An arginine on a helix of the target, a Knr4/Smi1-like domain-containing protein from Janthinobacterium, was the landmark of the site, which also included a tyrosine, acidic side chains and glycine-rich loops. The starting design was an 86-residue helical minibinder. All structures and binding effects described here were computed, and none was measured.

Target sequence: MGSAPQGRRVSVQDIDAVQRALGCALPAHYLHFLQGWQERLLGAQVLLYGADSLMERNATYETPLSCPGYIAIGDDSGGRAVMLALDGEDRAVYLVGHGSMQRDDFELAAADFAAWLAADCPVD

Starting binder: MSNREKYEEVLSVIEEAAENLEEELGNVSLEEARKRFRALRGALYSYIEKRLKPNEEDILEINAAEFDFDRKYLSIKERLKEREAQ

Predicted starting complex, target first:
């Protein structure tokens, strides 16, 4: 399969910097996706961030304070964050409003990240 | 109205909302600012949802404007936190 110039510019940059800033490793299923990923819309309106914007987005939404143990990997361009657990045993994709960012308000988007991607990132 | 015209209207509303955040939030307590921001953001996103059909280029520009709106709030919030900590 021919591929875009993945891993050479933005995505070779600095997953290590992200993990250093987080103080932990990203879950393997997300790391696999993030290698070579440039920020892009998927589905109708889901924006999945590249490694180069991931920490700025999470700092802006204050994810480490509001829901420790999770990371915002994107948003639905309509006010909801797309969340993954940093614990790799939890493979689900969650949605939560940026105004809340509270674990109690998470809604399940999919039971498995790879399956969610394959389904074109549904957020209904 | 064309999709481009709808996009320009929505973008203008988001930008104006961001410009107004200082007036709305800058001189109240942190707790009150948080309550007001939640209401302002909810109203803004309800407006956006009702107006747009997805178009990749327009959505990327809208997303960037939404992010700028949220960054403006964070800047104000940090100032209010420092004020209350003095």
């Amino acid at each position: 399969m021919g591929s875009a110039p993945q891993g050479r510019r933005v995505s070779v940059q600095d997953i290590d910097a992200v993990q250093r800033a987080l103080g932990c490793a990203l879950p393997a299923h997300y790391l696999h996706f993030l290698q070579g990923w440039q920020e892009r819309l998927l589905g109708a309106q889901v924006l999945l961030y590249g490694a180069d914007s991931l920490m700025e987005r999470n700092a802006t939404y204050e994810t480490p304070l509001s829901c420790p143990g999770y990371i915002a990997i994107g948003d639905d361009s309509g006010g909801r964050a797309v969340m993954l657990a940093l614990d790799g045993e939890d493979r689900a994709v969650y949605l939560v409003g940026h105004g809340s960012m509270q674990r109690d308000d998470f809604e399940l988007a999919a039971a498995d990240f790879a399956a969610w991607l394959a389904a074109d990132c549904p957020v209904d | 109205m064309s999709n481009r015209e709808k996009y320009e209207e929505v973008l203008s509303v988001i930008e104006e909302a961001a410009e107004n955040l200082e007036e709305e939030l800058g001189n109240v307590s942190l707790e009150e600012a948080r309550k007001r921001f939640r209401a302002l953001r909810g109203a803004l996103y309800s407006y956006i949802e009702k107006r747009l059909k997805p178009n990749e280029e327009d959505i990327l520009e809208i997303n960037a404007a939404e992010f700028d709106f949220d960054r403006k709030y964070l800047s104000i919030k940090e100032r209010l936190k420092e004020r209350e900590a003095q």

At the start, binder helix 3 met that arginine, target R57. Binder N63 hydrogen-bonded to target R57, D75 and S77, while binder F67 rested against target E56, R57, T60 and Y61. From helix 2, binder R41 reached target H98. Each candidate was built on, and compared with, the best design so far, called the reference. Replacements always refer to the binder.

Candidate N63E+F67H+S75P behaved in prediction as a severely compromised binder. No reliable pose emerged. Glutamate probably put negative charge beside target D75, and proline may have disrupted helix 3, but the three effects could not be separated.

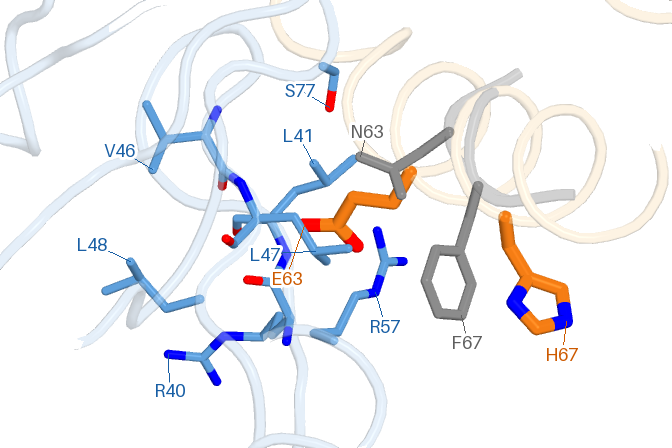
F67H and N63E laid onto the reference pose near target L41, L47, R57 and S77, with old side chains gray, new ones orange and target residues blue. In every panel, a dashed line is a polar contact in that particular model; the text counts only contacts that most of the models share.

What E56I+L74Y did to predicted binding was leave it about as it was, so the reference stayed. Isoleucine only grazed target L41, and tyrosine lay against target A59 and T60 instead of T60 and E62. The extra hydrophobic bulk apparently added little.

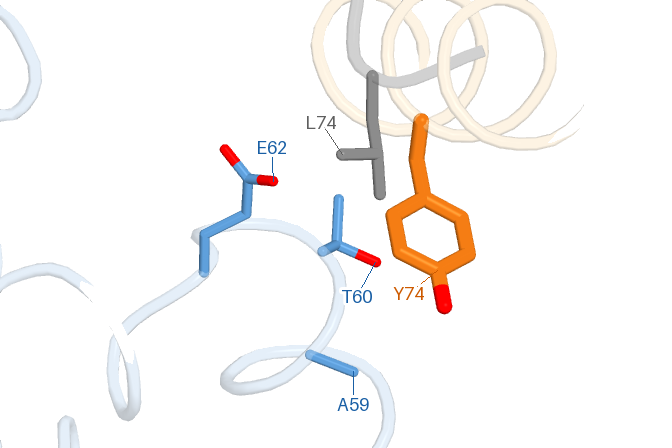
L74Y beside target A59, T60 and E62.

After I59T+F67S+K81M, the predicted affinity was far lower. The binder could not be placed with confidence. Small polar side chains plausibly gave up the packing of binder I59 on target L41 and Q45, and of binder F67 on the target helix.

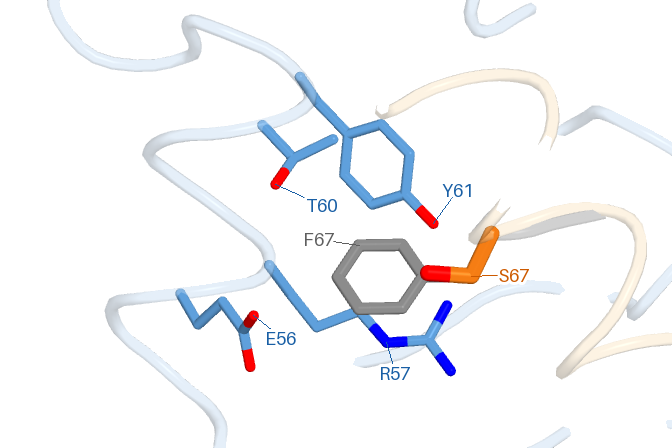
F67S laid onto the reference pose beside target E56, R57, T60 and Y61.

Candidate L60F+N63K+D70Y was modelled as a much poorer binder. Its pose was uncertain. All three replacements enlarged contact residues on helix 3, and lysine may have met repulsion where asparagine had hydrogen-bonded to target R57.

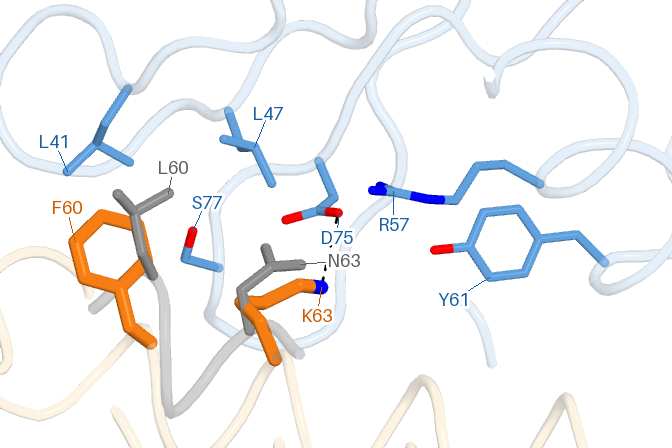
N63K and L60F among target L41, L47, R57, D75 and S77.

The predicted effect of G42E+I59R+F67H was to strengthen binding, and this became the reference. Arginine kept the packing on target L41 and added a hydrogen bond to the target S77 backbone. Histidine retained much of the old ring's packing and hydrogen-bonded to target T60, while the glutamate made no lasting contact. Side chains that both pack and hydrogen-bond may suit this partly polar surface, though none was tested alone.

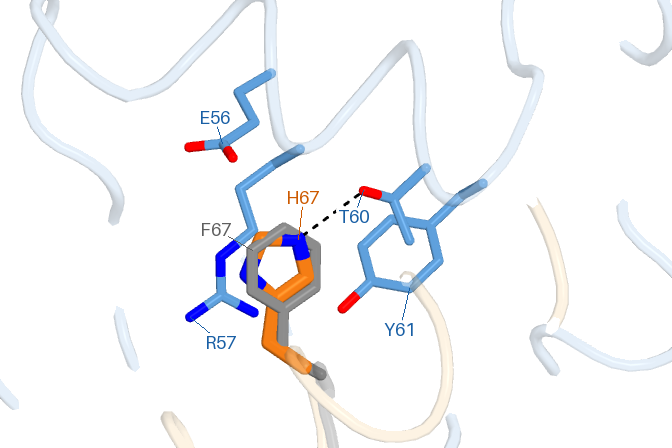
F67H against target E56, R57, T60 and Y61.

After E15R+Y45P, the computed affinity was higher, and both were carried forward. Position 15, on helix 1, stayed out of contact. Proline touched target G78, where tyrosine had covered G78 and G79. Binder F37 and R38 now reached target G99, and the arginine paired with target D105, so losing the bulky ring perhaps let helix 2 settle closer.

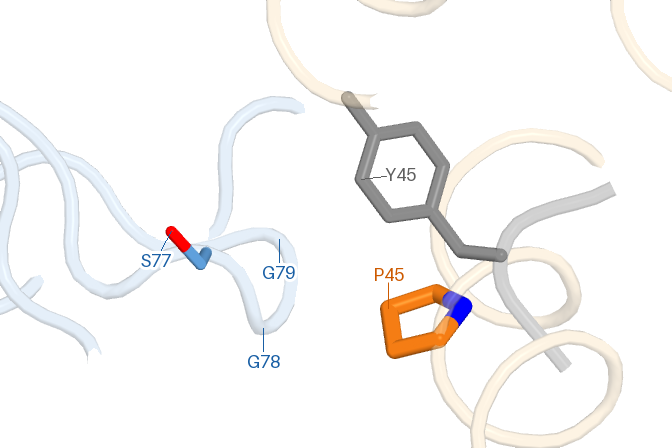
Y45P next to target S77, G78 and G79.

Candidate N55D+N63H+H67D behaved in the model as roughly equivalent to the reference, and was not kept. In a shifted pose, binder H63 traded hydrogen bonds with target R57 and D75 for contacts with L47 and S77. Binder D67 formed a salt bridge with target R57 but approached the like-charged target E39, so gains and losses may have cancelled. Loop position 55 remained unengaged.

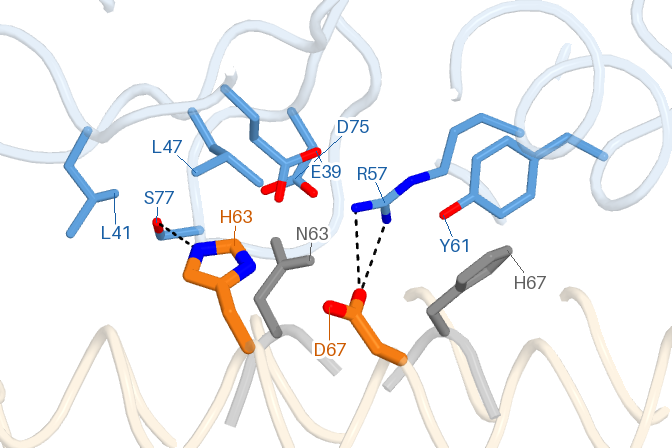
N63H and H67D among target E39, L47, R57, D75 and S77.

What R38H+N63V+H67S did to predicted binding was weaken it greatly. The pose moved, and histidine gained backbone bonds with target H98 and G99 but lost the salt bridge to target D105. Valine could not hydrogen-bond to target R57 or D75, and serine hardly reached the target helix. Those losses probably outweighed the new contacts.

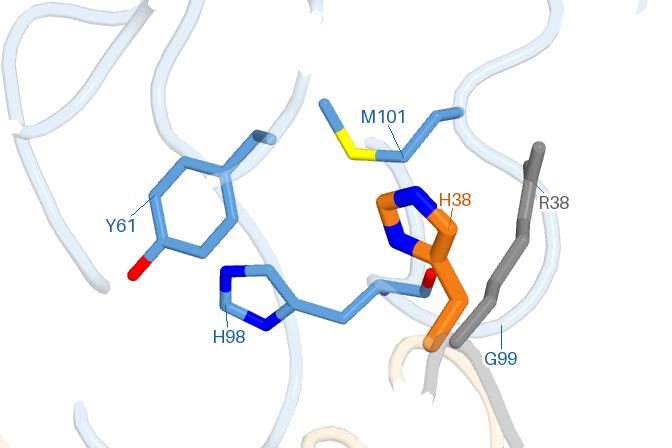
R38H near target Y61, H98 and G99, with the old binder laid onto the new pose.

After R41S+R59E, the expected affinity was far lower. No dependable pose was found. Serine was presumably too short to keep the hydrogen bond to target H98, and glutamate reversed the charge of the residue lying on target L41.

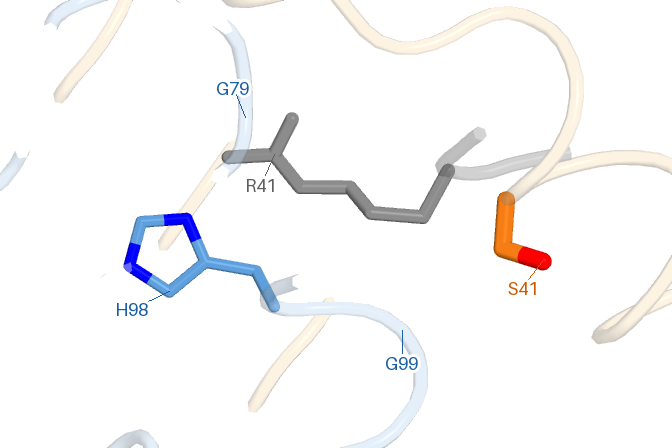
R41S laid onto the reference pose near target G79, H98 and G99.

Candidate R38V+L60A+K81R behaved as a weaker binder in prediction. Valine still touched target G99 but could not pair with target D105, and alanine fell short of target L41. Arginine preserved the salt bridge to target E62, making the other two the likelier causes.

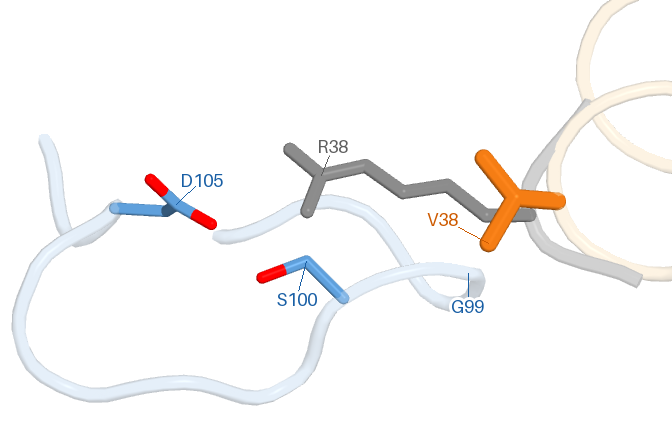
R38V beside target G99, S100 and D105.

The computed effect of A43S+S46K+E56A was stronger binding, and this became the reference. The direct contacts explained little: serine made none, lysine brushed target G78, and alanine brushed target L41. The pose shifted, however. Binder R34 paired with target E62, and binder F37 moved from target G99 to T60. Binder R38 lost its salt bridge to target D105, and binder R41 its hydrogen bond to target H98.

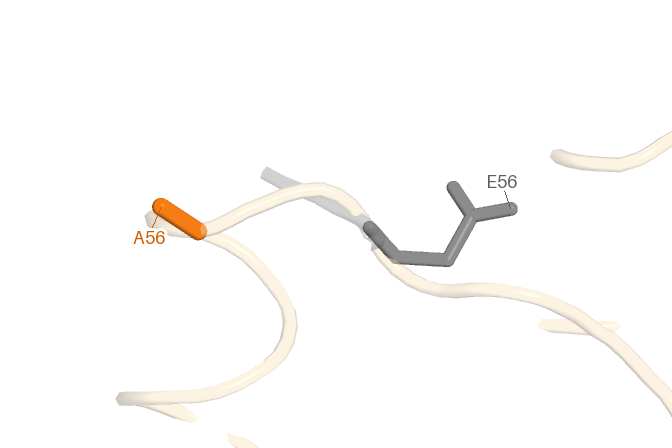
E56A with the old binder laid onto the new pose and no target residue near enough to draw.

After R38F+P45D+N63M, the predicted affinity was much lower. The model gave no trustworthy placement. Binder R38 had lain on target H98 and G99, binder P45 on target G78 and G79, and binder N63 on target L47. A bulky aromatic ring or a carboxylate may have fitted those spots on the glycine loops poorly.

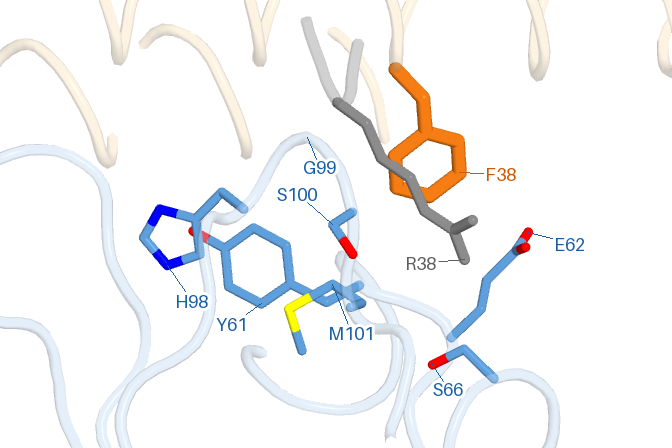
R38F near target Y61, E62, H98 and G99.

Candidate E42S+D70M+L74I was modelled as a greatly weakened binder. Binder E42 had come to lie across target G79, G97, H98 and G99, whereas serine only skimmed the last. Methionine kept packing but lost aspartate's salt bridge to target R57 and hydrogen bond to target Y61. Isoleucine rested on target T60. The pose moved, possibly because those polar anchors were gone.

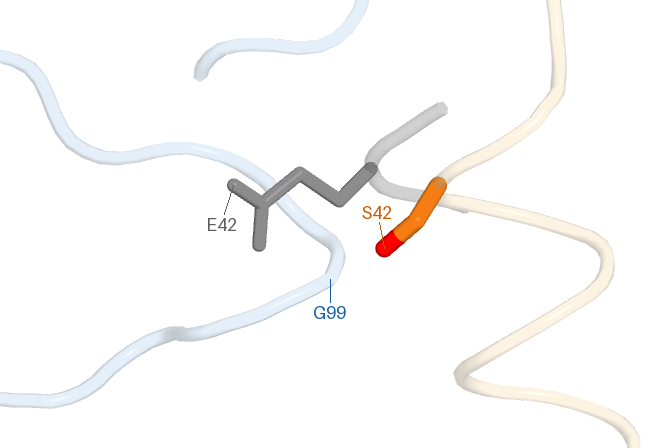
E42S beside target G99, with the old binder laid onto the new pose.

What R41V+R71K+K77R did to predicted binding was weaken it. As the binder repositioned, valine touched target G99 but gave up arginine's salt bridge to target D75 and hydrogen bond to target Y61, a plausible source of the loss. Binder position 71 moved from target E56 to T60, and binder R77 still paired with target E62.

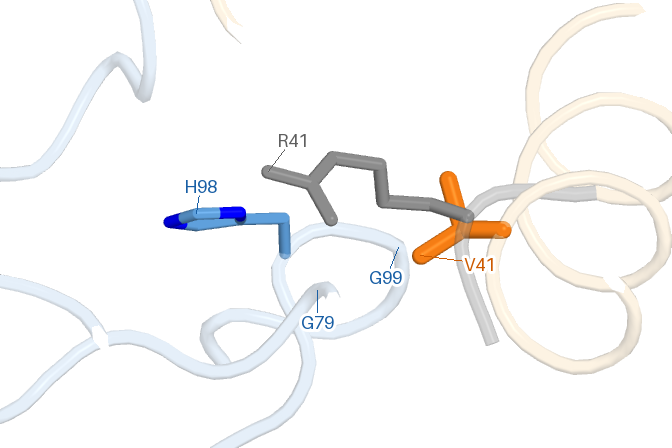
R41V near target G79, H98 and G99, with the old binder laid onto the new pose.

After A56E+D70L+Y73F, the expected affinity was sharply lower. Binder position 56 still grazed target L41. In an altered pose, leucine lay on target Y61 and H98 with no charge to offer target R57, and phenylalanine lost tyrosine's contact with target T60. This again suggested a role for the binder's D70 carboxylate.

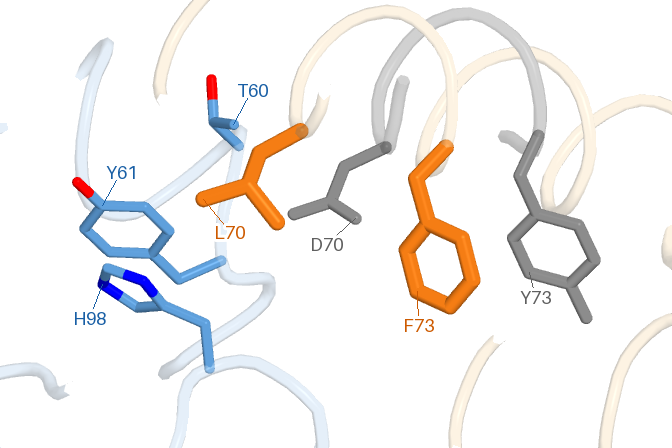
D70L and Y73F near target T60, Y61 and H98, with the old binder laid onto the new pose.

Candidate F37G+R71I+Y73N behaved in the model as a far weaker binder. Glycine and asparagine had no lasting contacts where two aromatic rings had pressed on target T60, and isoleucine scarcely reached target E56. The pose changed, probably because so much packing against the target helix had been removed.

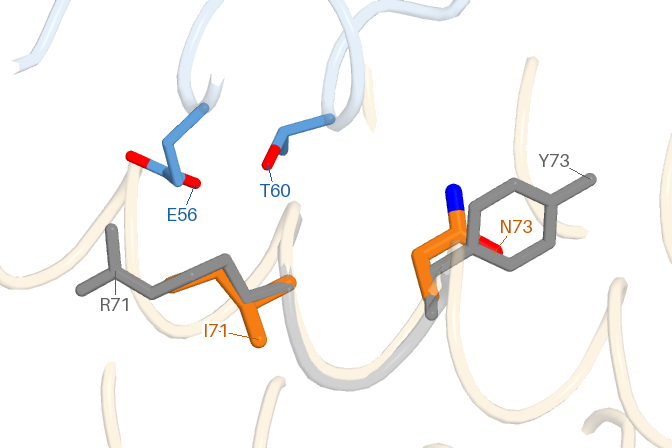
R71I and Y73N near target E56 and T60, with the old binder laid onto the new pose.

The predicted effect of R38S+P45S+Y73H was to leave binding roughly unchanged, so the reference was retained. Binder S38 hydrogen-bonded to the target G99 backbone, binder S45 skimmed target G78 and G79, and histidine lost touch with target T60. In the shifted pose, binder R41 and R59 gained hydrogen bonds to target H98 and S77 respectively, which may have compensated.

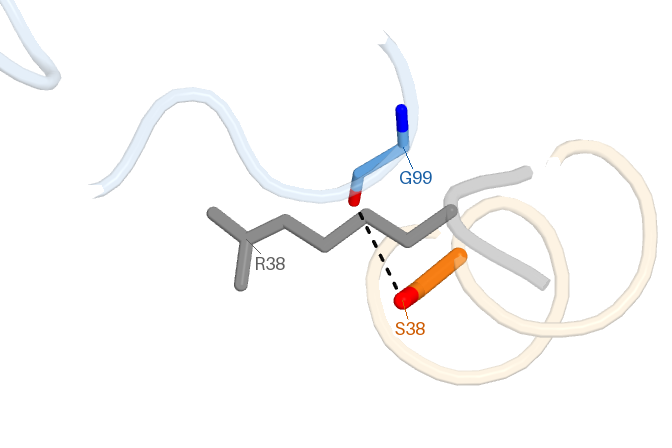
R38S beside target G99, with the old binder laid onto the new pose.

After R59K+K77L, the computed affinity was lower. Lysine exchanged packing on target L41 and Q45 for a hydrogen bond to the target A44 backbone. Leucine still touched target E62 but lost the salt bridge, along with hydrogen bonds to the backbone of target A59 and T60. A new pairing of binder R38 with target E62 apparently did not make up the difference.

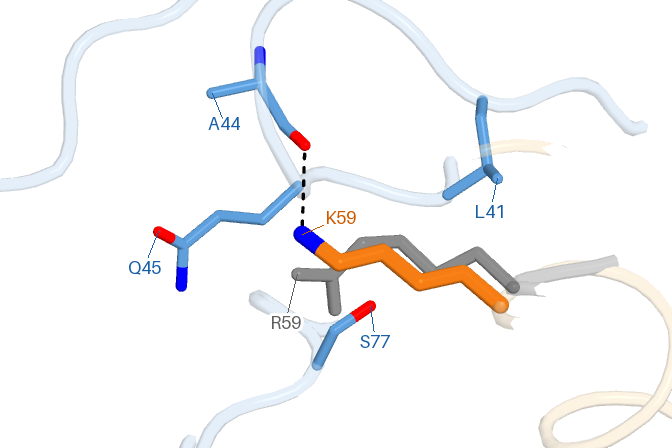
R59K among target L41, A44, Q45 and S77.

The best design overall carried E15R+G42E+A43S+Y45P+S46K+E56A+I59R+F67H. It was predicted to bind far better than the start, with a confidently modelled interface.

Final binder: MSNREKYEEVLSVIREAAENLEEELGNVSLEEARKRFRALRESLPKYIEKRLKPNAEDRLEINAAEHDFDRKYLSIKERLKEREAQ

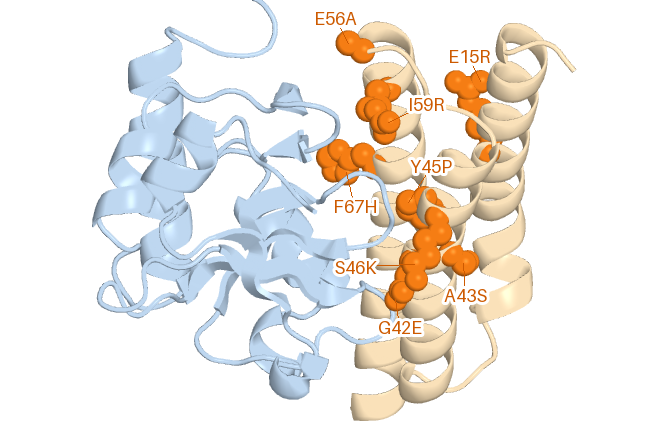
The whole final complex, with the target pale blue, the binder pale orange and side chains that differ from the start as orange spheres.

The predictions favored a binder that met the target helix with complementary charges and hydrogen bonds. Binder D70 and H67 engaged target R57, binder R34 and K77 paired with target E62, and the rings of binder F37 and Y73 rested on target T60. Along the target's glycine-rich loops, the preferred binder residues were long, charged R41 and E42 and compact P45, with R38 replaceable by serine in one combination. Binder R59 and L60 covered target L41, and binder position 63 fared best with a polar, largely neutral asparagine or histidine.

The predictions disfavored charged or purely hydrophobic residues at binder position 63, serine at 67, loss of the carboxylate at 70 or the positive charge at 77, and shortening at 37, 41, 42 or 60. Because every candidate combined replacements, each preference remained an inference.